The target was a ferredoxin from Rhodobacterales, or possibly one domain of it: MFIIITDKPGEYSSELDANVQPVESWKYIFYGKQQATFTIGEVTSEDARIKIIDAQDASCVNSVPSKFFGDFSDIEAARAEINELIHFSDIDARLEKV

The starting design was a 91-residue minibinder: SNVEKKVAKIMKAIEDGVKNLKETGKSVLVPLIVRVKPEDQDEFLGKLMEEIAKLEKEHGVEISLHADVLSPSKDPTVYILTIRVRPAASQ

A model of the two together, with the target as the first chain:
């Protein structure tokens, strides 16, 4: 089972626990500026949680059940969702593999 | 409807954030990505803000919402919602 985790520079970052293995990450670049980073993670336990850390206050940590970030049956489904989040045809936007 | 289902899912995540705030006493950030059709934008935002206001009154919290558009092509189909839940107090 796979999920998609988002880091937003200047706003928040995500910390994975041992029950989520990062598989691949993609920078979303919009007109030359990184707007987000998408990470596909493989969830190995239904008890997996993601820690969201507020970039403006690192003491503010929210532990969120992994299910809020997706329930993709395979990695191709997660990749397809990332591509549907990002339109490439009309704008200067691209994904850059990390 | 699809709008109601999307708002309900977002409200579940915000309610989880309120619970975490009550347990810790610290503000929380709830990040979400949502796709909304252009014809549904006004209904979606209206219902979401209405539900947020109810939750603020019910729990005595302040909830701020910031929406960024990831794909601003001809249809703004994707938002990153950055939702912060904090104690209701003079700031």
């Amino acid at each position: 089972m796979f999920i998609i985790i988002t880091d937003k520079p200047g706003e928040y970052s995500s910390e994975l626990d041992a029950n989520v293995q990062p598989v691949e990450s993609w920078k979303y670049i919009f007109y030359g500026k990184q707007q987000a980073t998408f990470t596909i993670g493989e969830v190995t336990s239904e008890d997996a949680r993601i820690k969201i850390i507020d970039a403006q206050d690192a003491s503010c940590v929210n532990s969120v059940p992994s299910k809020f970030f997706g329930d993709f049956s395979d990695i191709e489904a997660a990749r397809a969702e990332i591509n549907e989040l990002i339109h490439f045809s009309d704008i200067d936007a691209r994904l850059e593999k990390v | 409807s699809n709008v109601e289902k999307k708002v309900a899912k977002i409200m579940k995540a915000i309610e989880d954030g309120v619970k975490n705030l009550k347990e810790t006493g610290k503000s929380v950030l709830v990040p979400l990505i949502v796709r909304v059709k252009p014809e549904d934008q006004d209904e979606f935002l209206g219902k979401l803000m209405e539900e947020i206001a109810k939750l603020e009154k019910e729990h005595g919290v302040e909830i701020s919402l910031h929406a960024d558009v990831l794909s601003p092509s001809k249809d703004p189909t994707v938002y990153i919602l950055t939702i912060r839940v904090r104690p209701a107090a003079s700031q």

The site ran across the target's strands, including Y12, Y28, F38, I52, D54 and N62, and onto helices carrying F68, E81, E84 and L85. The binder faced it with its first helix, three strands and a loop. Every structure and effect described here was computed by prediction, and none was measured. Each candidate was built from, and compared with, the best design so far, called the reference.

The first candidate was V28H/I33T, both on the binder's first strand. V28 had rested against the target's N62, and I33 against its T6, F38 and L85. The pair was predicted to impair binding. No reliable pose emerged, so there were no new contacts to read. Threonine may have covered a largely greasy patch less well than isoleucine, but either swap could have been responsible.

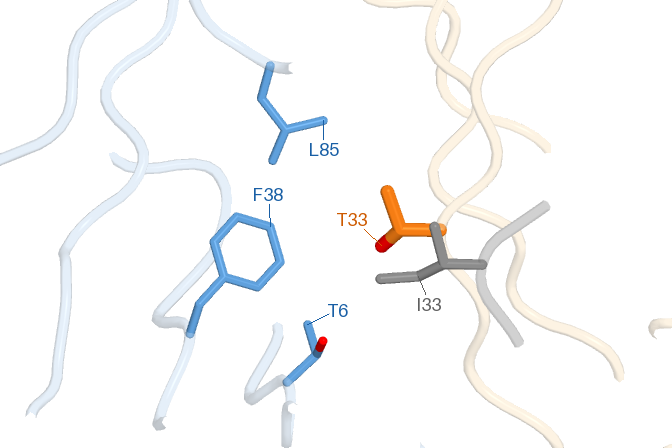
I33T beside the target's T6, F38 and L85, with the old side chain gray, the new one orange and target residues blue. Dashes in these pictures mark polar contacts in a single prediction; the discussion ignores those that don't recur across predictions.

R84Y replaced an arginine on the binder's third strand that formed salt bridges with the target's E11 and D54. Given this swap, the variant was expected to fall short of the reference in binding. Its placement on the target was uncertain, plausibly because a neutral ring could not supply the charge those acids had paired with.

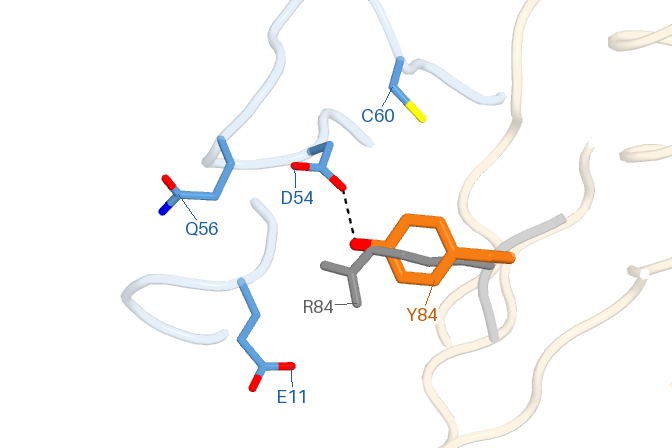
R84Y with the target's E11, D54, Q56 and C60.

R84W exchanged the same salt-bridging arginine for tryptophan. With it introduced, predicted affinity fell, and again no dependable complex formed in the model. Extra aromatic surface seemed a poor substitute for a positive charge beside acidic groups.

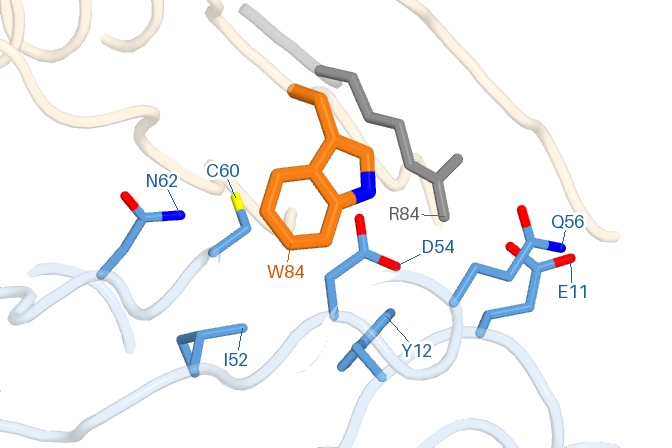
R84W with nearby target residues, including E11, Y12, I52 and D54.

On the binder's first helix, A13V enlarged an alanine that lay against the target's F68. It weakened predicted binding. The binder's position was left unresolved, perhaps because a branched side chain crowded the ring where a methyl group had fitted.

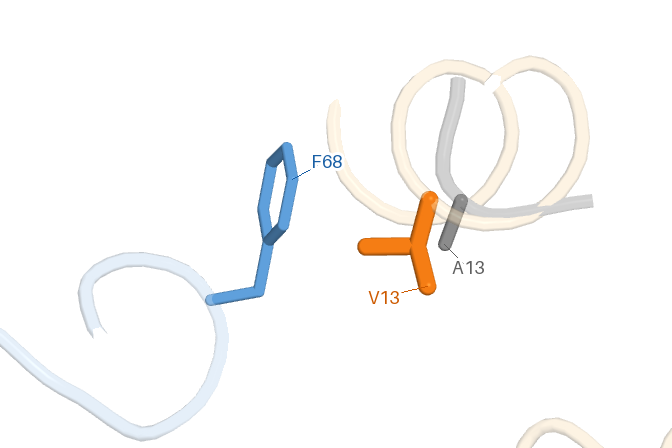
A13V and the target's F68.

V28L lengthened the binder valine next to the target's N62. This variant was expected to bind less well than the reference, and it had no convincing pose. Leucine is also hydrophobic, so shape may have mattered: valine is compact and particularly well suited to strands.

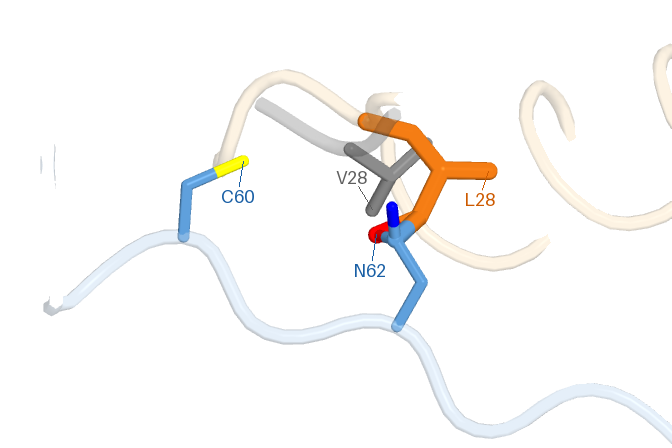
V28L with the target's C60 and N62.

R84K put lysine in place of the binder arginine that bridged to the target's E11 and D54. Predicted affinity rose, and this design became the reference. K84 kept the salt bridge to D54 but lost the one to E11. Alongside the aromatic swaps, this suggested that a positive charge near D54 was what counted, though the contacts did not explain why lysine outdid arginine.

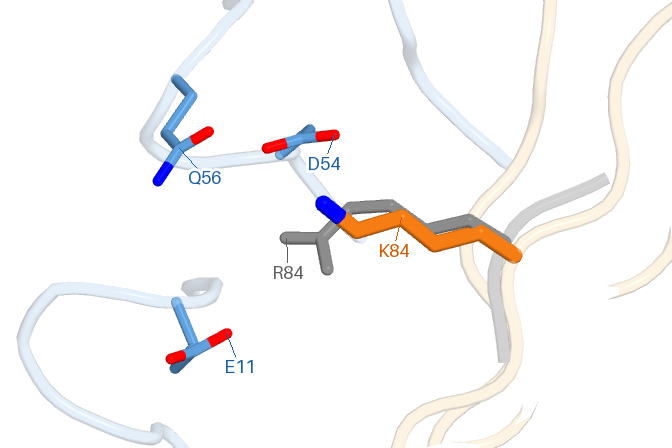
R84K with the target's E11, D54 and Q56.

S71A removed a hydroxyl from the binder's second strand, where serine had hydrogen-bonded to the backbone of the target's L85. It was predicted to damage binding badly. The model could not place the variant with confidence. Alanine's side chain cannot make that bond, which may have been an anchor for this end of the interface.

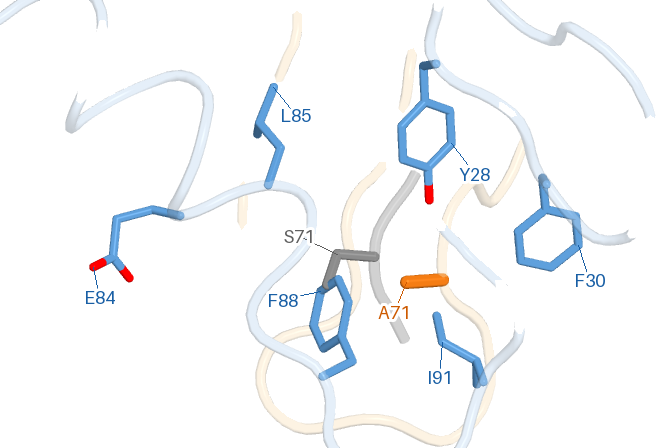
S71A among target residues including Y28, F30, L85 and F88.

A13L put leucine at the binder's small contact with the target's F68. The variant was expected to fall far short of the reference, and no trustworthy pose was found. Both valine and leucine had now lost to alanine, suggesting that there was little spare room between the helix and the ring.

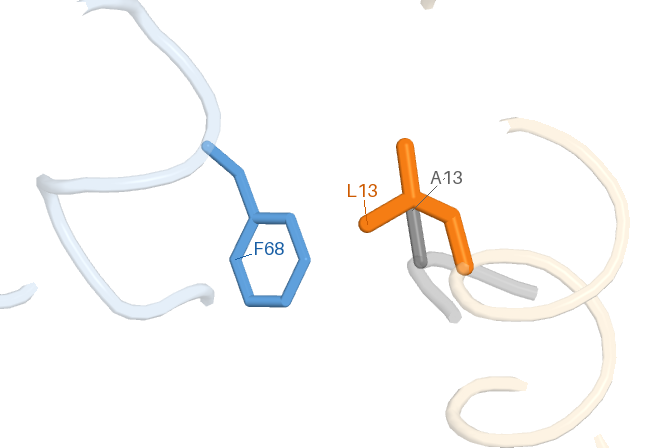
A13L and the target's F68.

L70W/T82H changed the binder's second and third strands. L70 had nestled against the target's Y28 and F38 and made a backbone hydrogen bond to Y28, while T82 only grazed the target's K8, E11 and Y12. With both swaps in place, predicted affinity dropped sharply and the arrangement of the complex became uncertain. A bulky tryptophan might have pushed the backbones apart, but its effect could not be separated from the histidine's.

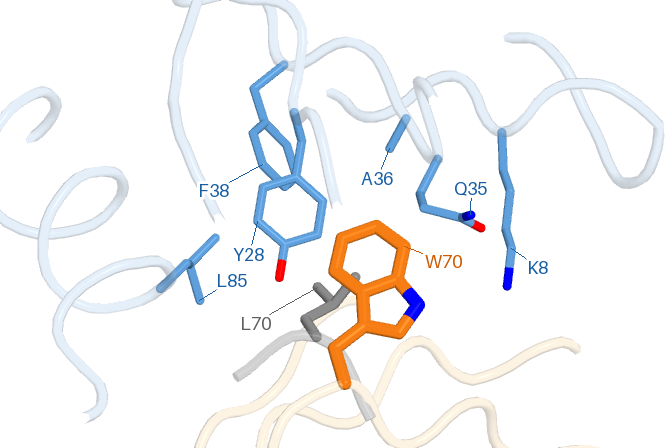
L70W with target residues including K8, Y28, A36 and F38.

V28E brought a negative charge to the binder position resting on the target's N62. It severely impaired modelled binding, and it yielded no credible pose. Glutamate is costly to shield from water and less suited to strands than valine. Histidine (with I33T), leucine and glutamate had all lost here, consistent with a need for a compact side chain.

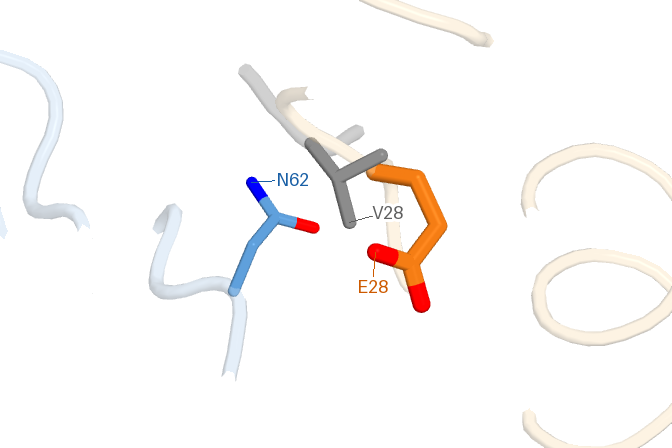
V28E and the target's N62.

L29Y/V30G altered neighbors on the binder's first strand. L29 had packed against the target's Y12, I52 and D54, with a backbone hydrogen bond to its N62, which V30 just brushed. The variant was expected to bind much more weakly than the reference. No settled pose appeared. Tyrosine may have been too big for leucine's place, or glycine may have loosened the strand.

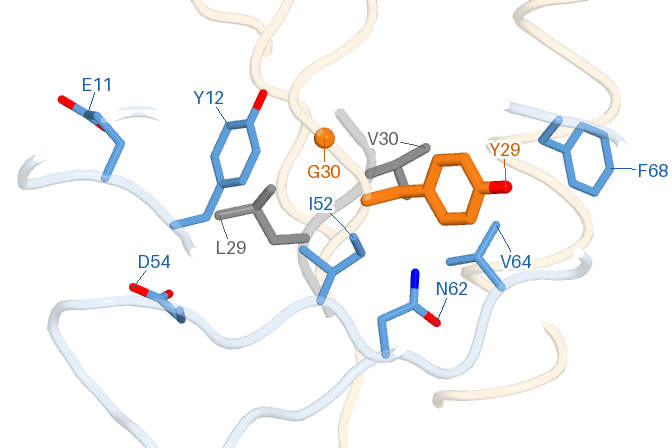
L29Y/V30G laid onto the earlier design's pose, with target residues including Y12, I52, D54 and N62.

L29Y/I80P combined the same swap at that packed leucine with a change on the binder's third strand, where I80 leaned on the target's K8. Predicted affinity fell steeply, again without a reliable pose. The shared tyrosine was a suspect, but it was never tried alone. Proline lacks the backbone NH used in strand pairing and could have done the harm by itself.

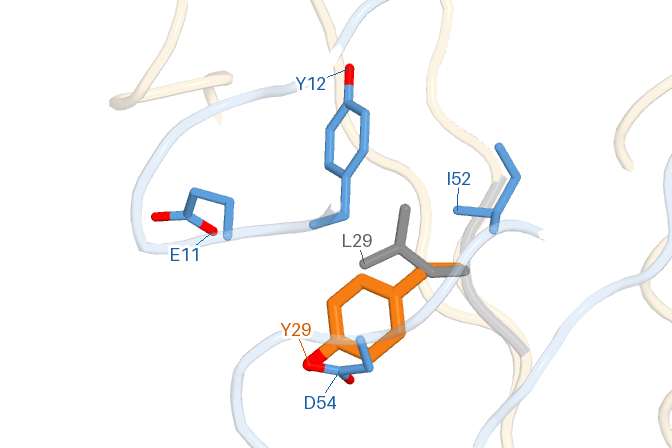
L29Y laid onto the earlier design's pose, with the target's E11, Y12, I52 and D54.

V30S/P72M changed the binder valine that skimmed the target's N62 and a loop proline that sat against the target's I91. The combination was predicted to reduce binding. S30 gained a hydrogen bond to N62, but M72 made only glancing contact with the target's F30 and I91, and the binder's L29 lost its packing on the target's I52. The new bond apparently did not make up for looser packing, though neither swap could be singled out.

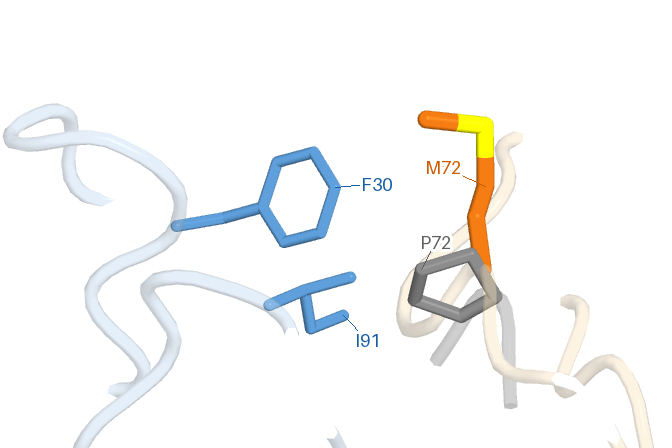
P72M with the target's F30 and I91.

R35N shortened an arginine on the binder's first strand. In the reference, it formed a salt bridge with the target's E81, hydrogen-bonded to that residue's backbone and lay against the target's E84. Given asparagine, the variant was expected to trail the reference by a wide margin. Its pose was indeterminate, likely because asparagine had neither the reach nor the charge to engage this acidic helix.

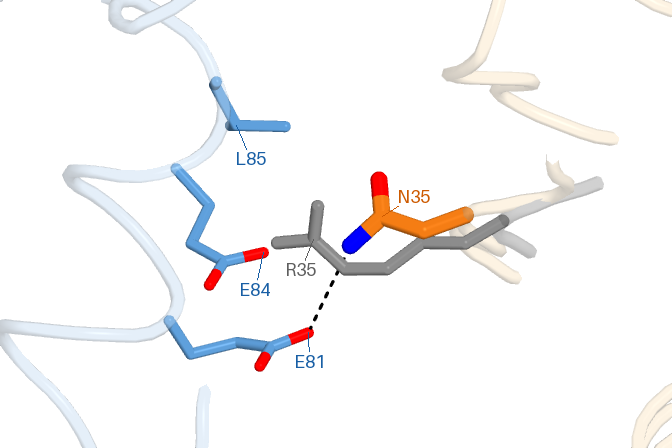
R35N with the target's E81, E84 and L85.

D16I replaced an aspartate on the binder's first helix that touched the target's F68. With isoleucine there, predicted affinity dropped a long way, and the model found no secure placement. The old contact alone did not explain this, since a hydrophobic residue might seem to suit a phenyl ring. The branched shape may have fitted poorly, or the acid may have been useful near the target's R49.

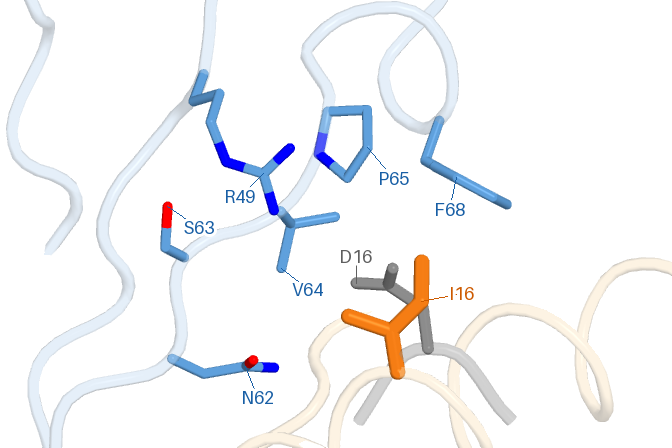
D16I with target residues including R49, P65 and F68.

P76A changed a binder loop proline that had no consistent contact with the target. It was predicted to improve binding, and the design became the reference, now carrying R84K/P76A. A76 made no lasting contact either, so the contacts offered no explanation. Freeing the backbone from proline's ring may have let the loop settle differently.

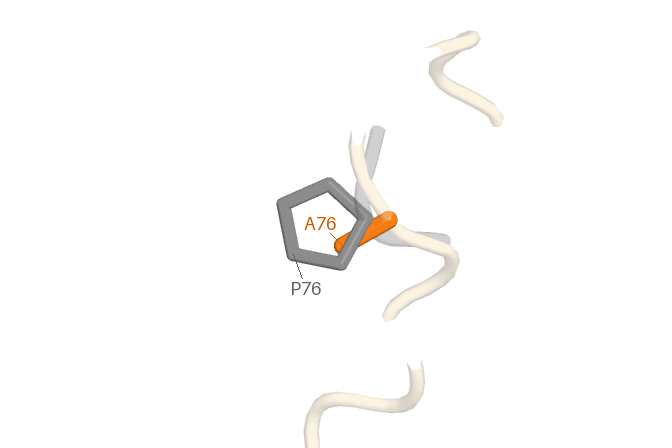
P76A, with no target residue close enough to be drawn.

G17S/T24Q changed the binder's first helix, where G17 had scarcely reached the target's N62 and T24 had no regular target partner. The variant was expected to surpass the reference in binding by a large margin, and both swaps were kept. S17 hydrogen-bonded to N62, Q24 hydrogen-bonded to the backbone of the target's V61, and the binder's V30 now packed against the target's V64. A small hydroxyl and a longer amide seemed to fasten the helix along this target strand, although their separate contributions were unknown.

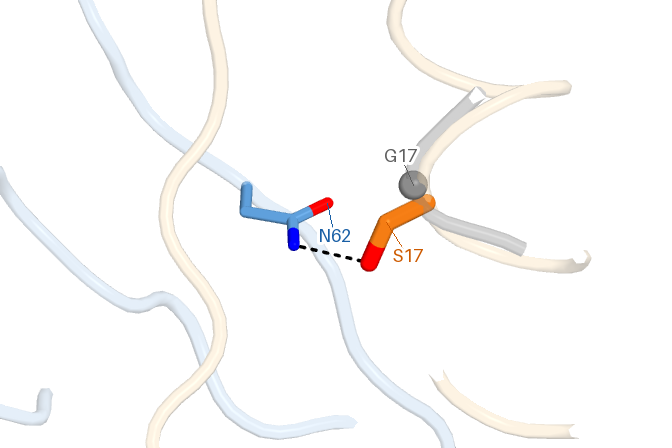
G17S and the target's N62.

That candidate, G17S/T24Q/P76A/R84K relative to the start, was the best overall. Its interface was modelled with confidence, and it was predicted to bind far better than the starting design.

Its sequence was: SNVEKKVAKIMKAIEDSVKNLKEQGKSVLVPLIVRVKPEDQDEFLGKLMEEIAKLEKEHGVEISLHADVLSPSKDATVYILTIKVRPAASQ

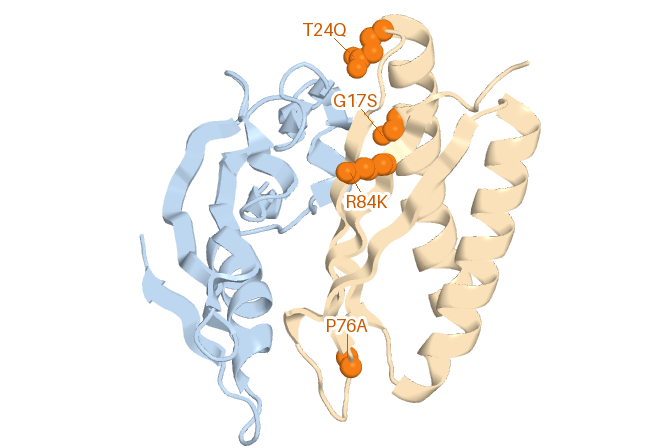
The whole final complex, with the target pale blue, the binder pale orange and side chains that differ from the start shown as orange spheres.

Taken together, the predictions favored a closely fitted hydrophobic center. The binder's L29 and P31 covered the target's Y12 and I52, its I33 met T6 and F38, and its L70 met Y28 and F38. L29 and L70 also made backbone hydrogen bonds, to the target's N62 and Y28 respectively. Compact side chains were preferred nearby: binder A13 against the target's F68, and binder V28 against its N62.

Around that center, the predictions favored polar groups with the right reach. The binder's S17 and N20 bonded to the target's N62, its Q24 to the backbone of V61, and its S71 to the backbone of L85. Positive side chains suited the acidic spots, with binder K84 at the target's D54 and binder R35 at its E81. The binder's D16 paired with the target's R49 in the final model, and its D68 with K8. In the binder's loop, alanine was preferred to proline at 76, while P72 stayed against the target's F30 and I91.

The swaps to avoid, by these predictions, were larger residues at binder positions 13 and 28, aromatics at 84, and loss of the serine at 71, the arginine at 35 or the aspartate at 16. Larger rings at 29 and 70, threonine at 33, and glycine or proline within the strands also looked risky, though each was tried only alongside another swap.